# Antibody substitutions against an SRPBCC family protein

The target is an SRPBCC family protein from an unclassified Prevotella.

Target sequence: MARYKGNTVAIARPIETVYDRVSDLSGYQQYVDRLPDDIKAKIGDVVFEPDAIYIGTPMGKVALKMTEKNRPADVKFEAQGSPVPLSVKLQLEAPEAEKTLLTPVVEVEVPGMMLPFVGPKMQSAADQLSTLIGNLFGGALS

Starting antibody Fv, numbered sequentially along each chain: VH: QVQLVQSGSEVKKPGASVTVSCKASGYTFTDYLTHWVRQAPGQGLEWIGWIYPYDGKTNYGQKFEDRVSMTRETSISTAYMELRSLRSDDTAVYYCLTRPTSVFIYAIYWGQGTLVTVSS VL: DIQMTQSPSTLSASVGDRVTITCRASQTISSYVAWYQQKPGKAPNILIYKASNLQNGVPARFSGGGSGTEFTLTISGLQPDDFATYYCQQENSWPLTFGQGTKVEIK

Co-folded model of the target and the binder:
């Protein structure tokens, strides 16, 4: 199992507020639908439900379903319909009452010989997820 | 729909070289490893090596390292395998095949094969 | 290099039979084994990846199992279309290596 951490996002909100926002995806479809066309093209074919994200791929849909919720510390999504085990976990910490640090963690199970080809893509995906979450809260703390 | 279309059959004399081409369509050529495998008549499958079209890196089986060169032309989505110093035991059907580098795809596609006959 | 040893080399069977082909790796390879079917004059087609996962479009009568060093391909209820040669392949490390093949023939 290989693990890739995205950039940690600093959010000027209490940890429970951040957790509830990222663990209930209601309304996210409207948010994504309003994004600029060039950003929507990079995200691809994505559909949101309250506890799931559906991603269109050349081989069909892959579902990232919310499988673990440890409020307010973390939430885990696991891929269904993926040919290899794949998960995304959002890890939250509260260094202060009005500050949350959120780190996306992507895990994948592939043979070690394939890591040089797969790893850079997974690291990029983890970093892009950090950016998207930061934008959801109006940008990271400066 | 992924397609791998290989060049036609070849007849060669011992000591000559052969180049087999493999033209890809239906996928992003630079996102997949392109492997070469051969099968002698009535025999099993033998891995020769791979090329990564993105950067042109190669990895050859030890048996072939001194005699094989793999290249690609990305503008026409085509991989090439050259085998030099041919011997009669190089007579085989040569296949290209693709292996994705994406975690969302686990599909292996094969070319139709190219018969190379080496005879004196 | 990881050697893959298949058994049997040839298997005679009738339509409707349950057949099992075994593949043994020279060292542990977790579950990183693929199985292929090949008919005369044709390229191999993948049946099973990662030891037990059925490739889309492959009939449910095919199944794979095992881990570590011993792996199996099972055909439950053999059909006329299944008379072919079968190969295992390790997907763990370079160089990729194949079993020597198992020919399934009509009895």
């Amino acid at each position: 199992m290989a693990r890739y951490k995205g950039n940690t996002v600093a959010i000027a909100r209490p940890i429970e507020t951040v957790y509830d926002r990222v663990s209930d995806l209601s309304g996210y479809q409207q948010y994504v639908d309003r994004l600029p066309d060039d950003i929507k093209a990079k995200i691809g074919d994505v559909v949101f439900e309250p506890d799931a994200i559906y991603i269109g791929t050349p081989m069909g849909k892959v579902a990232l379903k919310m499988t673990e919720k440890n409020r307010p510390a973390d939430v885990k999504f696991e891929a269904q319909g993926s040919p290899v085990p794949l998960s995304v976990k959002l890890q939250l910490e509260a260094p202060e009452a009005e500050k949350t640090l959120l780190t996306p963690v992507v895990e994948v199970e592939v043979p070690g010989m394939m890591l040089p080809f797969v790893g850079p893509k997974m690291q990029s995906a983890a970093d892009q997820l950090s950016t998207l979450i930061g934008n959801l809260f109006g940008g990271a703390l400066s | 729909q992924v397609q791998l279309v290989q060049s036609g059959s070849e007849v060669k004399k011992p000591g000559a070289s052969v180049t087999v081409s493999c033209k890809a369509s239906g996928y992003t050529f630079t996102d997949y490893l392109t492997h070469w495998v051969r099968q002698a008549p009535g025999q099993g499958l033998e891995w020769i090596g791979w090329i990564y079209p993105y950067d042109g890196k190669t990895n050859y089986g030890q048996k072939f390292e001194d005699r094989v060169s793999m290249t690609r032309e990305t503008s026409i989505s085509t991989a090439y395998m050259e085998l030099r110093s041919l011997r009669s035991d190089d007579t085989a059907v040569y296949y290209c095949l693709t292996r994705p580098t994406s975690v969302f795809i686990y599909a292996i596609y094969w070319g139709q094969g190219t018969l190379v006959t080496v005879s004196s | 290099d990881i050697q893959m040893t298949q058994s049997p080399s040839t298997l005679s069977a009738s339509v409707g039979d349950r057949v099992t082909i075994t593949c043994r790796a020279s060292q542990t390879i977790s579950s990183y084994v693929a199985w292929y079917q090949q008919k005369p004059g044709k390229a191999p087609n993948i049946l099973i990846y990662k030891a037990s996962n059925l490739q889309n479009g492959v009939p449910a009568r095919f199944s794979g199992g095992g881990s570590g060093t011993e792996f199996t391909l099972t055909i439950s209820g053999l059909q006329p279309d299944d008379f072919a040669t079968y190969y295992c392949q390790q997907e763990n490390s370079w160089p990729l290596t194949f079993g020597q093949g198992t020919k399934v023939e009509i009895k």

Every structure here, and every gain, loss or tie in binding, is a computed estimate rather than a measurement.

## 1. Heavy 99 and light 93

Q: What do glutamine in place of heavy Arg99 and lysine in place of light Ser93 do to predicted affinity?

A: They raise it, so this variant becomes the template, the design carried forward. In CDR-H3, Gln99 rests against target Met114, as arginine did. In CDR-L3, Lys93 only grazes target Met113, as serine did. A neutral residue may suit the greasy methionine better than a charged one, but the contacts reveal no cause.

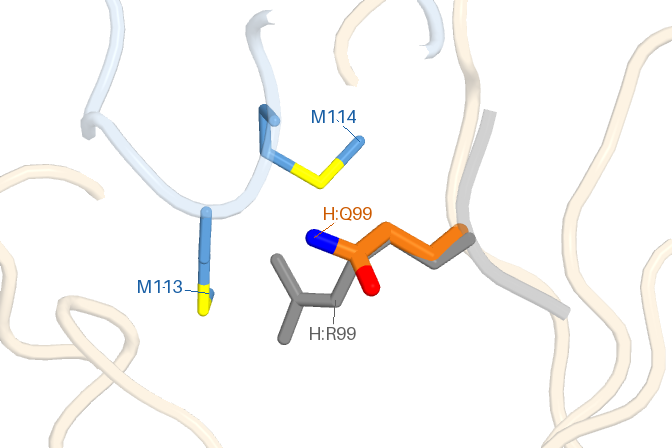
Glutamine in place of heavy Arg99 near target Met113 and Met114, with the old side chain gray, the new one orange and the target blue. Throughout, dashed lines are the polar contacts of just the one model drawn; the description keeps to bonds found in a majority of the models.

## 2. Heavy 106 and light 32

Q: With glutamine in place of heavy Tyr106 and valine in place of light Tyr32, is the modelled complex more or less stable?

A: Far less stable, with no reliable binding orientation. In the template, heavy Tyr106 lies against target Pro83, and light Tyr32, in CDR-L1, covers target Val110 and Pro111. Aromatic rings stack well on proline, so losing both probably hurts.

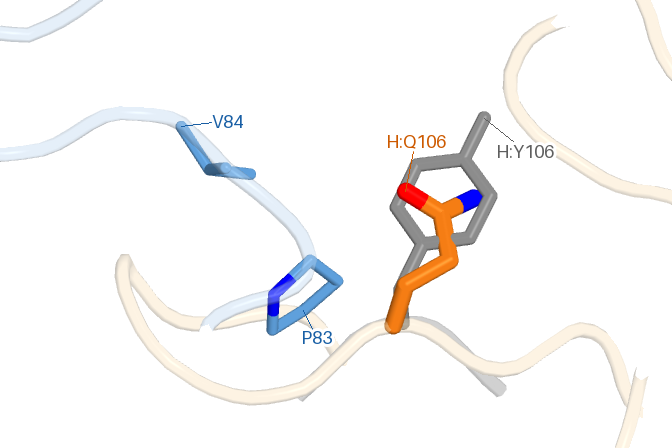
Glutamine in place of heavy Tyr106, overlaid on the template's pose near target Pro83 and Val84.

## 3. Heavy 100 and light 32

Q: What is the expected outcome of tyrosine in place of heavy Pro100 and alanine in place of light Tyr32?

A: Probably much weaker binding, and the model cannot place the antibody convincingly. Heavy Pro100 only brushes target Met114, but its rigidity may shape CDR-H3. Alanine, meanwhile, is too short to cover target Val110 and Pro111. Either change could be responsible.

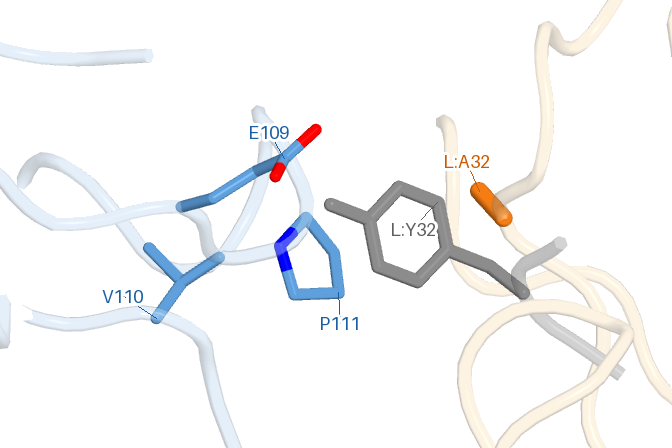
Alanine in place of light Tyr32 near target Glu109, Val110 and Pro111.

## 4. Heavy 99 and light 49

Q: What is predicted for binding with glutamate in place of heavy Gln99 and aspartate in place of light Tyr49?

A: Decline, and a steep one, with no trustworthy pose. Heavy Gln99 contacts target Met114, while light Tyr49, a framework residue, leans on target Pro83. Both substitutions put negative charge where the template meets nonpolar surface, which could make shedding water costly.

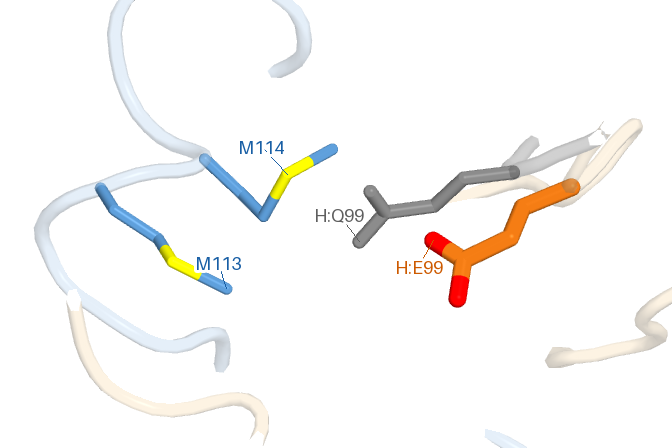
Glutamate in place of heavy Gln99, overlaid on the template's pose near target Met113 and Met114.

## 5. Heavy 101 and 104

Q: What do prolines in place of heavy Thr101 and heavy Phe104 do to predicted affinity?

A: They reduce it sharply, leaving the binding mode uncertain. Thr101 touches target Phe117 and hydrogen-bonds to target Lys121, while Phe104 nestles against target Thr57, Val62 and Leu86. Proline offers neither threonine's hydroxyl nor phenylalanine's reach, and a pair of them may distort CDR-H3.

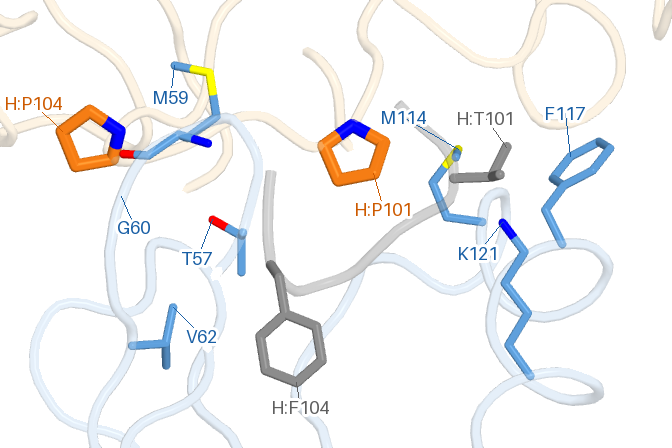
Prolines in place of heavy Thr101 and Phe104, overlaid on the template's pose near target Thr57, Val62, Phe117 and Lys121.

## 6. Light 91 and 94

Q: Do leucine in place of light Glu91 and isoleucine in place of light Trp94 change the computed stability of the complex?

A: Yes, it becomes far less stable. Light 91 skims target Pro111 and Met113 before and after. Trp94 spans Met113 and Met114 on the target's helix, whereas isoleucine reaches only Met113. Losing the broad ring is the likelier cause, though it is not tested alone.

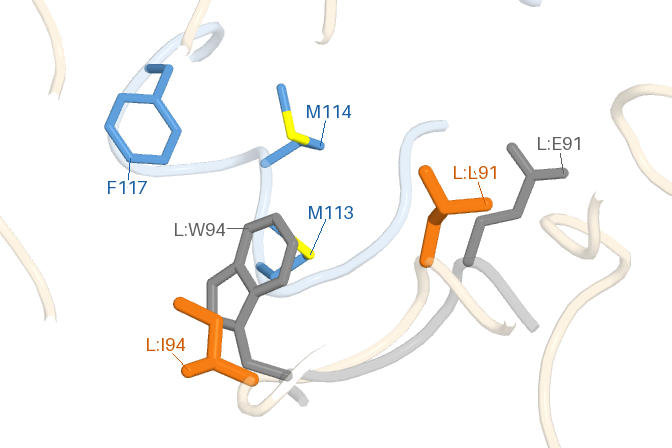
Isoleucine in place of light Trp94 and leucine in place of light Glu91 near target Met113, Met114 and Phe117.

## 7. Heavy 103 and 104

Q: What is the expected outcome of proline in place of heavy Val103 and leucine in place of heavy Phe104?

A: Probably improved binding, making this the new template. Pro103 keeps valine's contacts with target Val108 and Met122, trades Val84 for Val118, and adds a backbone hydrogen bond to target Ser82. Leu104 retains target Val62 and Leu86 but lets go of Thr57, and heavy Ala107 now meets target Met59. Together, a stiffer backbone and a smaller side chain may seat the loop better in this hydrophobic pocket.

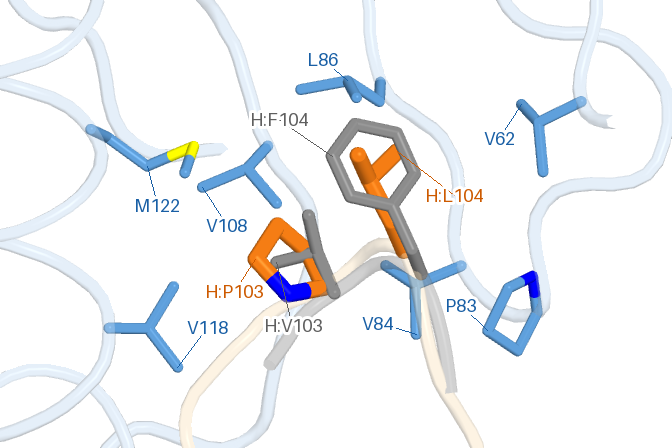
Proline in place of heavy Val103 and leucine in place of heavy Phe104 among target Val62, Leu86, Val108, Val118 and Met122.

## 8. Heavy 103 and light 49

Q: Which word describes predicted binding with glutamine in place of heavy Pro103 and glycine in place of light Tyr49?

A: Decline, a large one, and no dependable pose emerges. Polar glutamine seems ill suited to proline's seat among target Val108, Val118 and Met122. Glycine also removes the ring that lies against target Pro83.

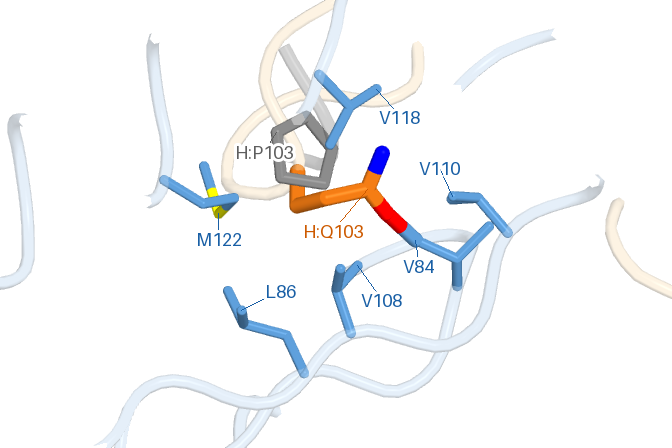
Glutamine in place of heavy Pro103 near target Val108, Val118 and Met122.

## 9. Heavy 52 and 103

Q: What do phenylalanine in place of heavy Tyr52 and serine in place of heavy Pro103 do to predicted affinity?

A: They reduce it greatly, and the docking is unresolved. Tyr52, in CDR-H2, contacts target Phe117, and phenylalanine keeps the ring. That makes serine the stronger suspect, since it is small, polar and more flexible than the proline in the pocket. The hydroxyl of Tyr52 could still matter.

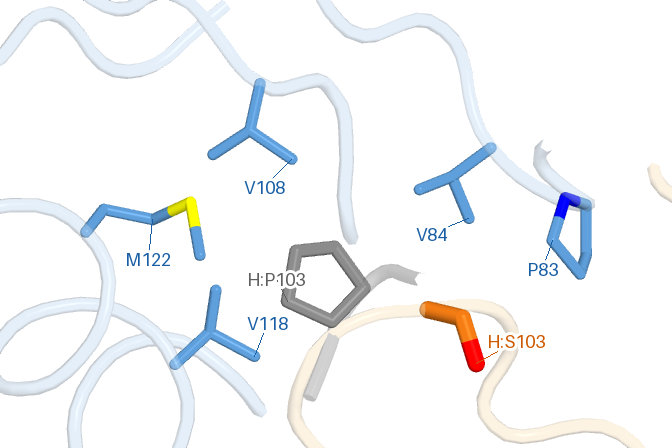
Serine in place of heavy Pro103 near target Val108, Val118 and Met122.

## 10. Heavy 52 and light 49

Q: With arginine in place of heavy Tyr52 and serine in place of light Tyr49, is the modelled complex more or less stable?

A: Much less stable, without a credible pose. The antibody gives up the rings that meet target Phe117 and Pro83. Arginine may also be repelled by nearby target Lys121.

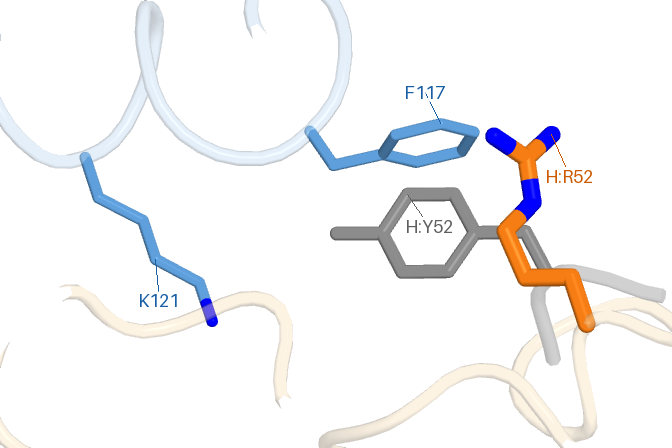
Arginine in place of heavy Tyr52 near target Phe117 and Lys121.

## 11. Heavy 102 and light 93

Q: What is the expected outcome of tyrosine in place of heavy Ser102 and asparagine in place of light Lys93?

A: Probably unchanged binding, so the template stays. Tyr102 presses against target Lys121, which serine hardly reaches, but heavy Pro103 loses its hydrogen bond to target Ser82. These effects may cancel. Light 93 remains on the fringe of target Met113.

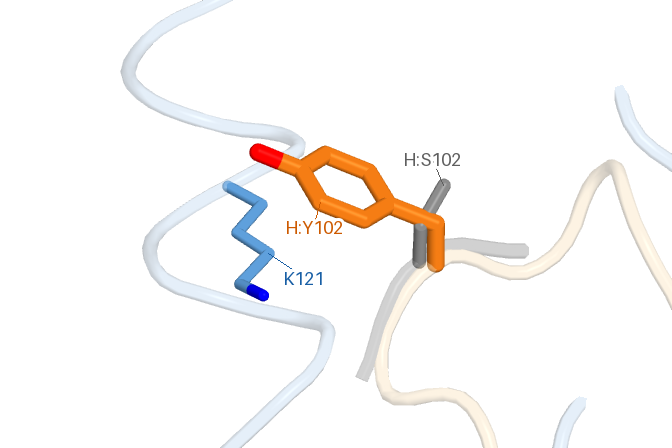
Tyrosine in place of heavy Ser102 beside target Lys121.

## 12. Heavy 31 and 104

Q: What is predicted for binding with serine in place of heavy Asp31 and phenylalanine in place of heavy Leu104?

A: Decline. Asp31, in CDR-H1, forms a salt bridge with target Lys121 that uncharged serine cannot replace. The restored Phe104 meets target Val62 and Leu86 as leucine does, while heavy Pro103 gains target Leu86 and heavy Ala107 loses target Met59. The broken salt bridge is a plausible cause, but the bulkier ring may contribute.

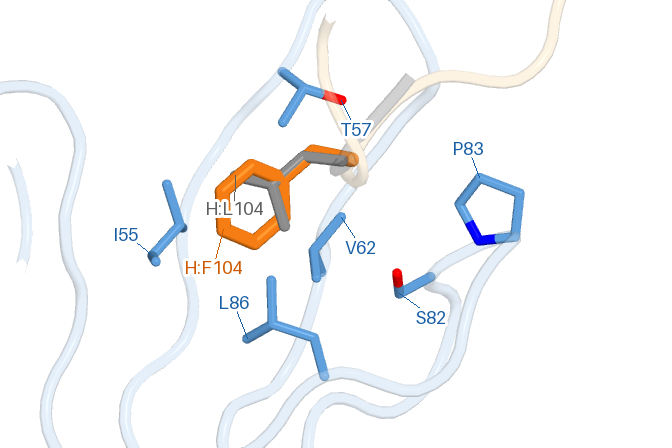
Phenylalanine in place of heavy Leu104 near target Ile55, Val62 and Leu86.

## 13. Heavy 104 and light 92

Q: What do proline in place of heavy Leu104 and threonine in place of light Asn92 do to predicted affinity?

A: They reduce it drastically. Pro104 abandons target Val62 and Leu86 for Met59, and heavy Pro103 loses target Ser82, Val108 and Val118. Heavy Ile105 picks up target Val110 and heavy Tyr106 picks up Val84, suggesting a loop pulled out of its seat. Light 92 stays peripheral to target Pro111 and Met113.

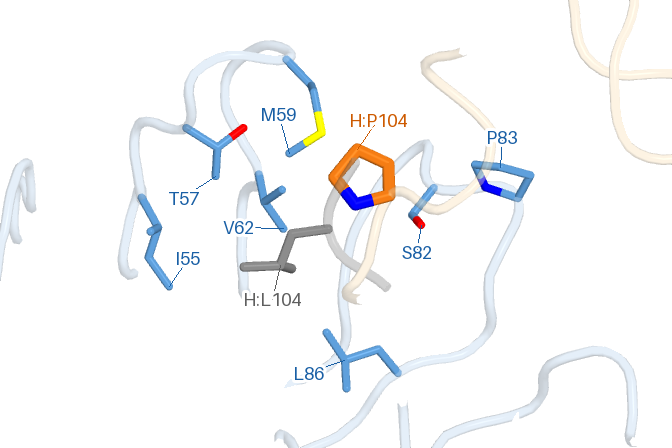
Proline in place of heavy Leu104 near target Met59, Val62 and Leu86.

## 14. Heavy 101 and light 56

Q: Do tyrosine in place of heavy Thr101 and leucine in place of light Asn56 change the computed stability of the complex?

A: Yes, it falls a long way. Tyr101 gives up threonine's contact with target Phe117 and hydrogen bond to Lys121, settling against target Val84, Val110, Pro111 and Met114 instead. Heavy Asp31 gains packing and a backbone hydrogen bond with target Lys121, while light 56, in CDR-L2, loses its faint touch on target Met59. The large ring may force a poorer fit despite its new neighbours.

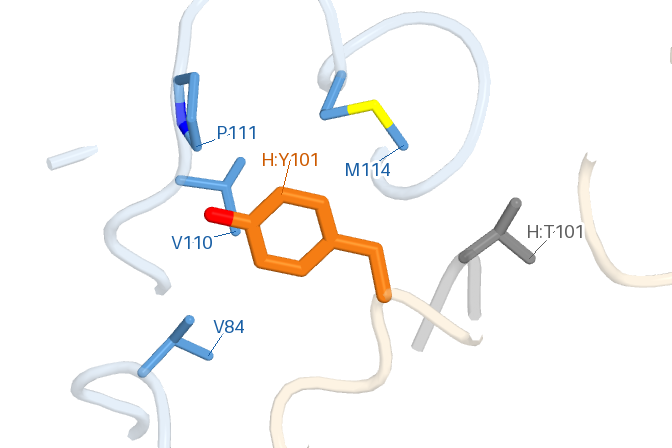
Tyrosine in place of heavy Thr101 near target Val84, Val110, Pro111 and Met114, with the old binder overlaid on the new pose.

## 15. Light 55 and 56

Q: What is the expected outcome of leucine in place of light Gln55 and methionine in place of light Asn56?

A: Probably improved binding, and the variant becomes the template. Neither residue at light 55 holds a lasting contact with the target, and Met56 only brushes target Met59, as asparagine did. Light Tyr32 even loses target Val110. The contacts do not explain this gain.

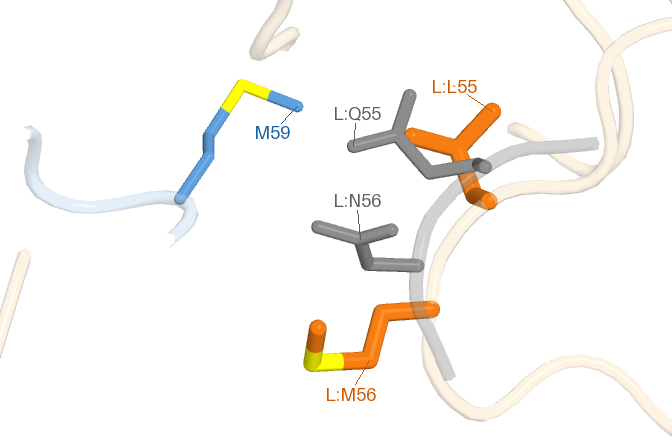
Methionine in place of light Asn56 and leucine in place of light Gln55 near target Met59.

## What this target wants

Variant 15 is the best design, with a confidently modelled interface and far better predicted binding than the start. It carries forward heavy Gln99, Pro103 and Leu104, and light Leu55, Met56 and Lys93.

Final sequence: VH: QVQLVQSGSEVKKPGASVTVSCKASGYTFTDYLTHWVRQAPGQGLEWIGWIYPYDGKTNYGQKFEDRVSMTRETSISTAYMELRSLRSDDTAVYYCLTQPTSPLIYAIYWGQGTLVTVSS VL: DIQMTQSPSTLSASVGDRVTITCRASQTISSYVAWYQQKPGKAPNILIYKASNLLMGVPARFSGGGSGTEFTLTISGLQPDDFATYYCQQENKWPLTFGQGTKVEIK

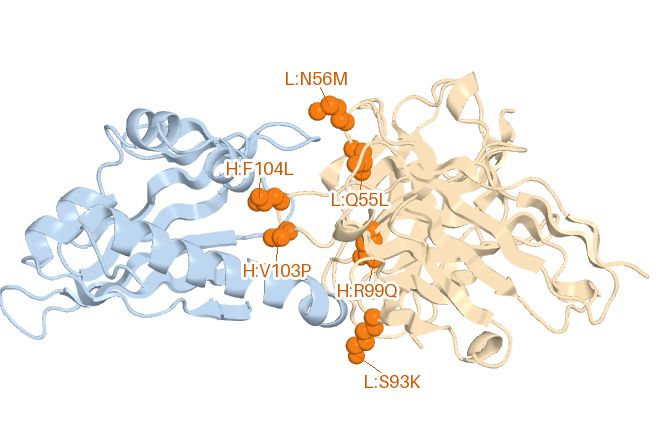
The final complex, with the target pale blue, the binder pale orange and side chains that differ from the start as orange spheres.

Because substitutions come in pairs, preferences at single positions are inferences. The predictions favor a compact, hydrophobic CDR-H3 tip. Proline at heavy 103 sits against target Val108, Val118 and Met122, with its backbone bonded to Ser82. Leucine at heavy 104 meets the target's strands, at Ile55 in the final model, and heavy Ile105 covers target Met59.

Around that tip, they favor aromatic rings: heavy Tyr106 and light Tyr49 on target Pro83, light Tyr32 on Pro111, light Trp94 on Met113 and Met114, and heavy Trp50 and Tyr52 on Phe117. Heavy Leu33, heavy Gln99 and light Leu96 add uncharged packing along the target's helix. Target Lys121 appears to want polar partners, a small hydrogen-bonding threonine at heavy 101 and an acidic residue at heavy 31.

The predictions argue against stripping away those rings or putting charge against nonpolar patches. They also disfavor polar residues at heavy 103, proline at heavy 104, and proline or a bulky ring at heavy 101.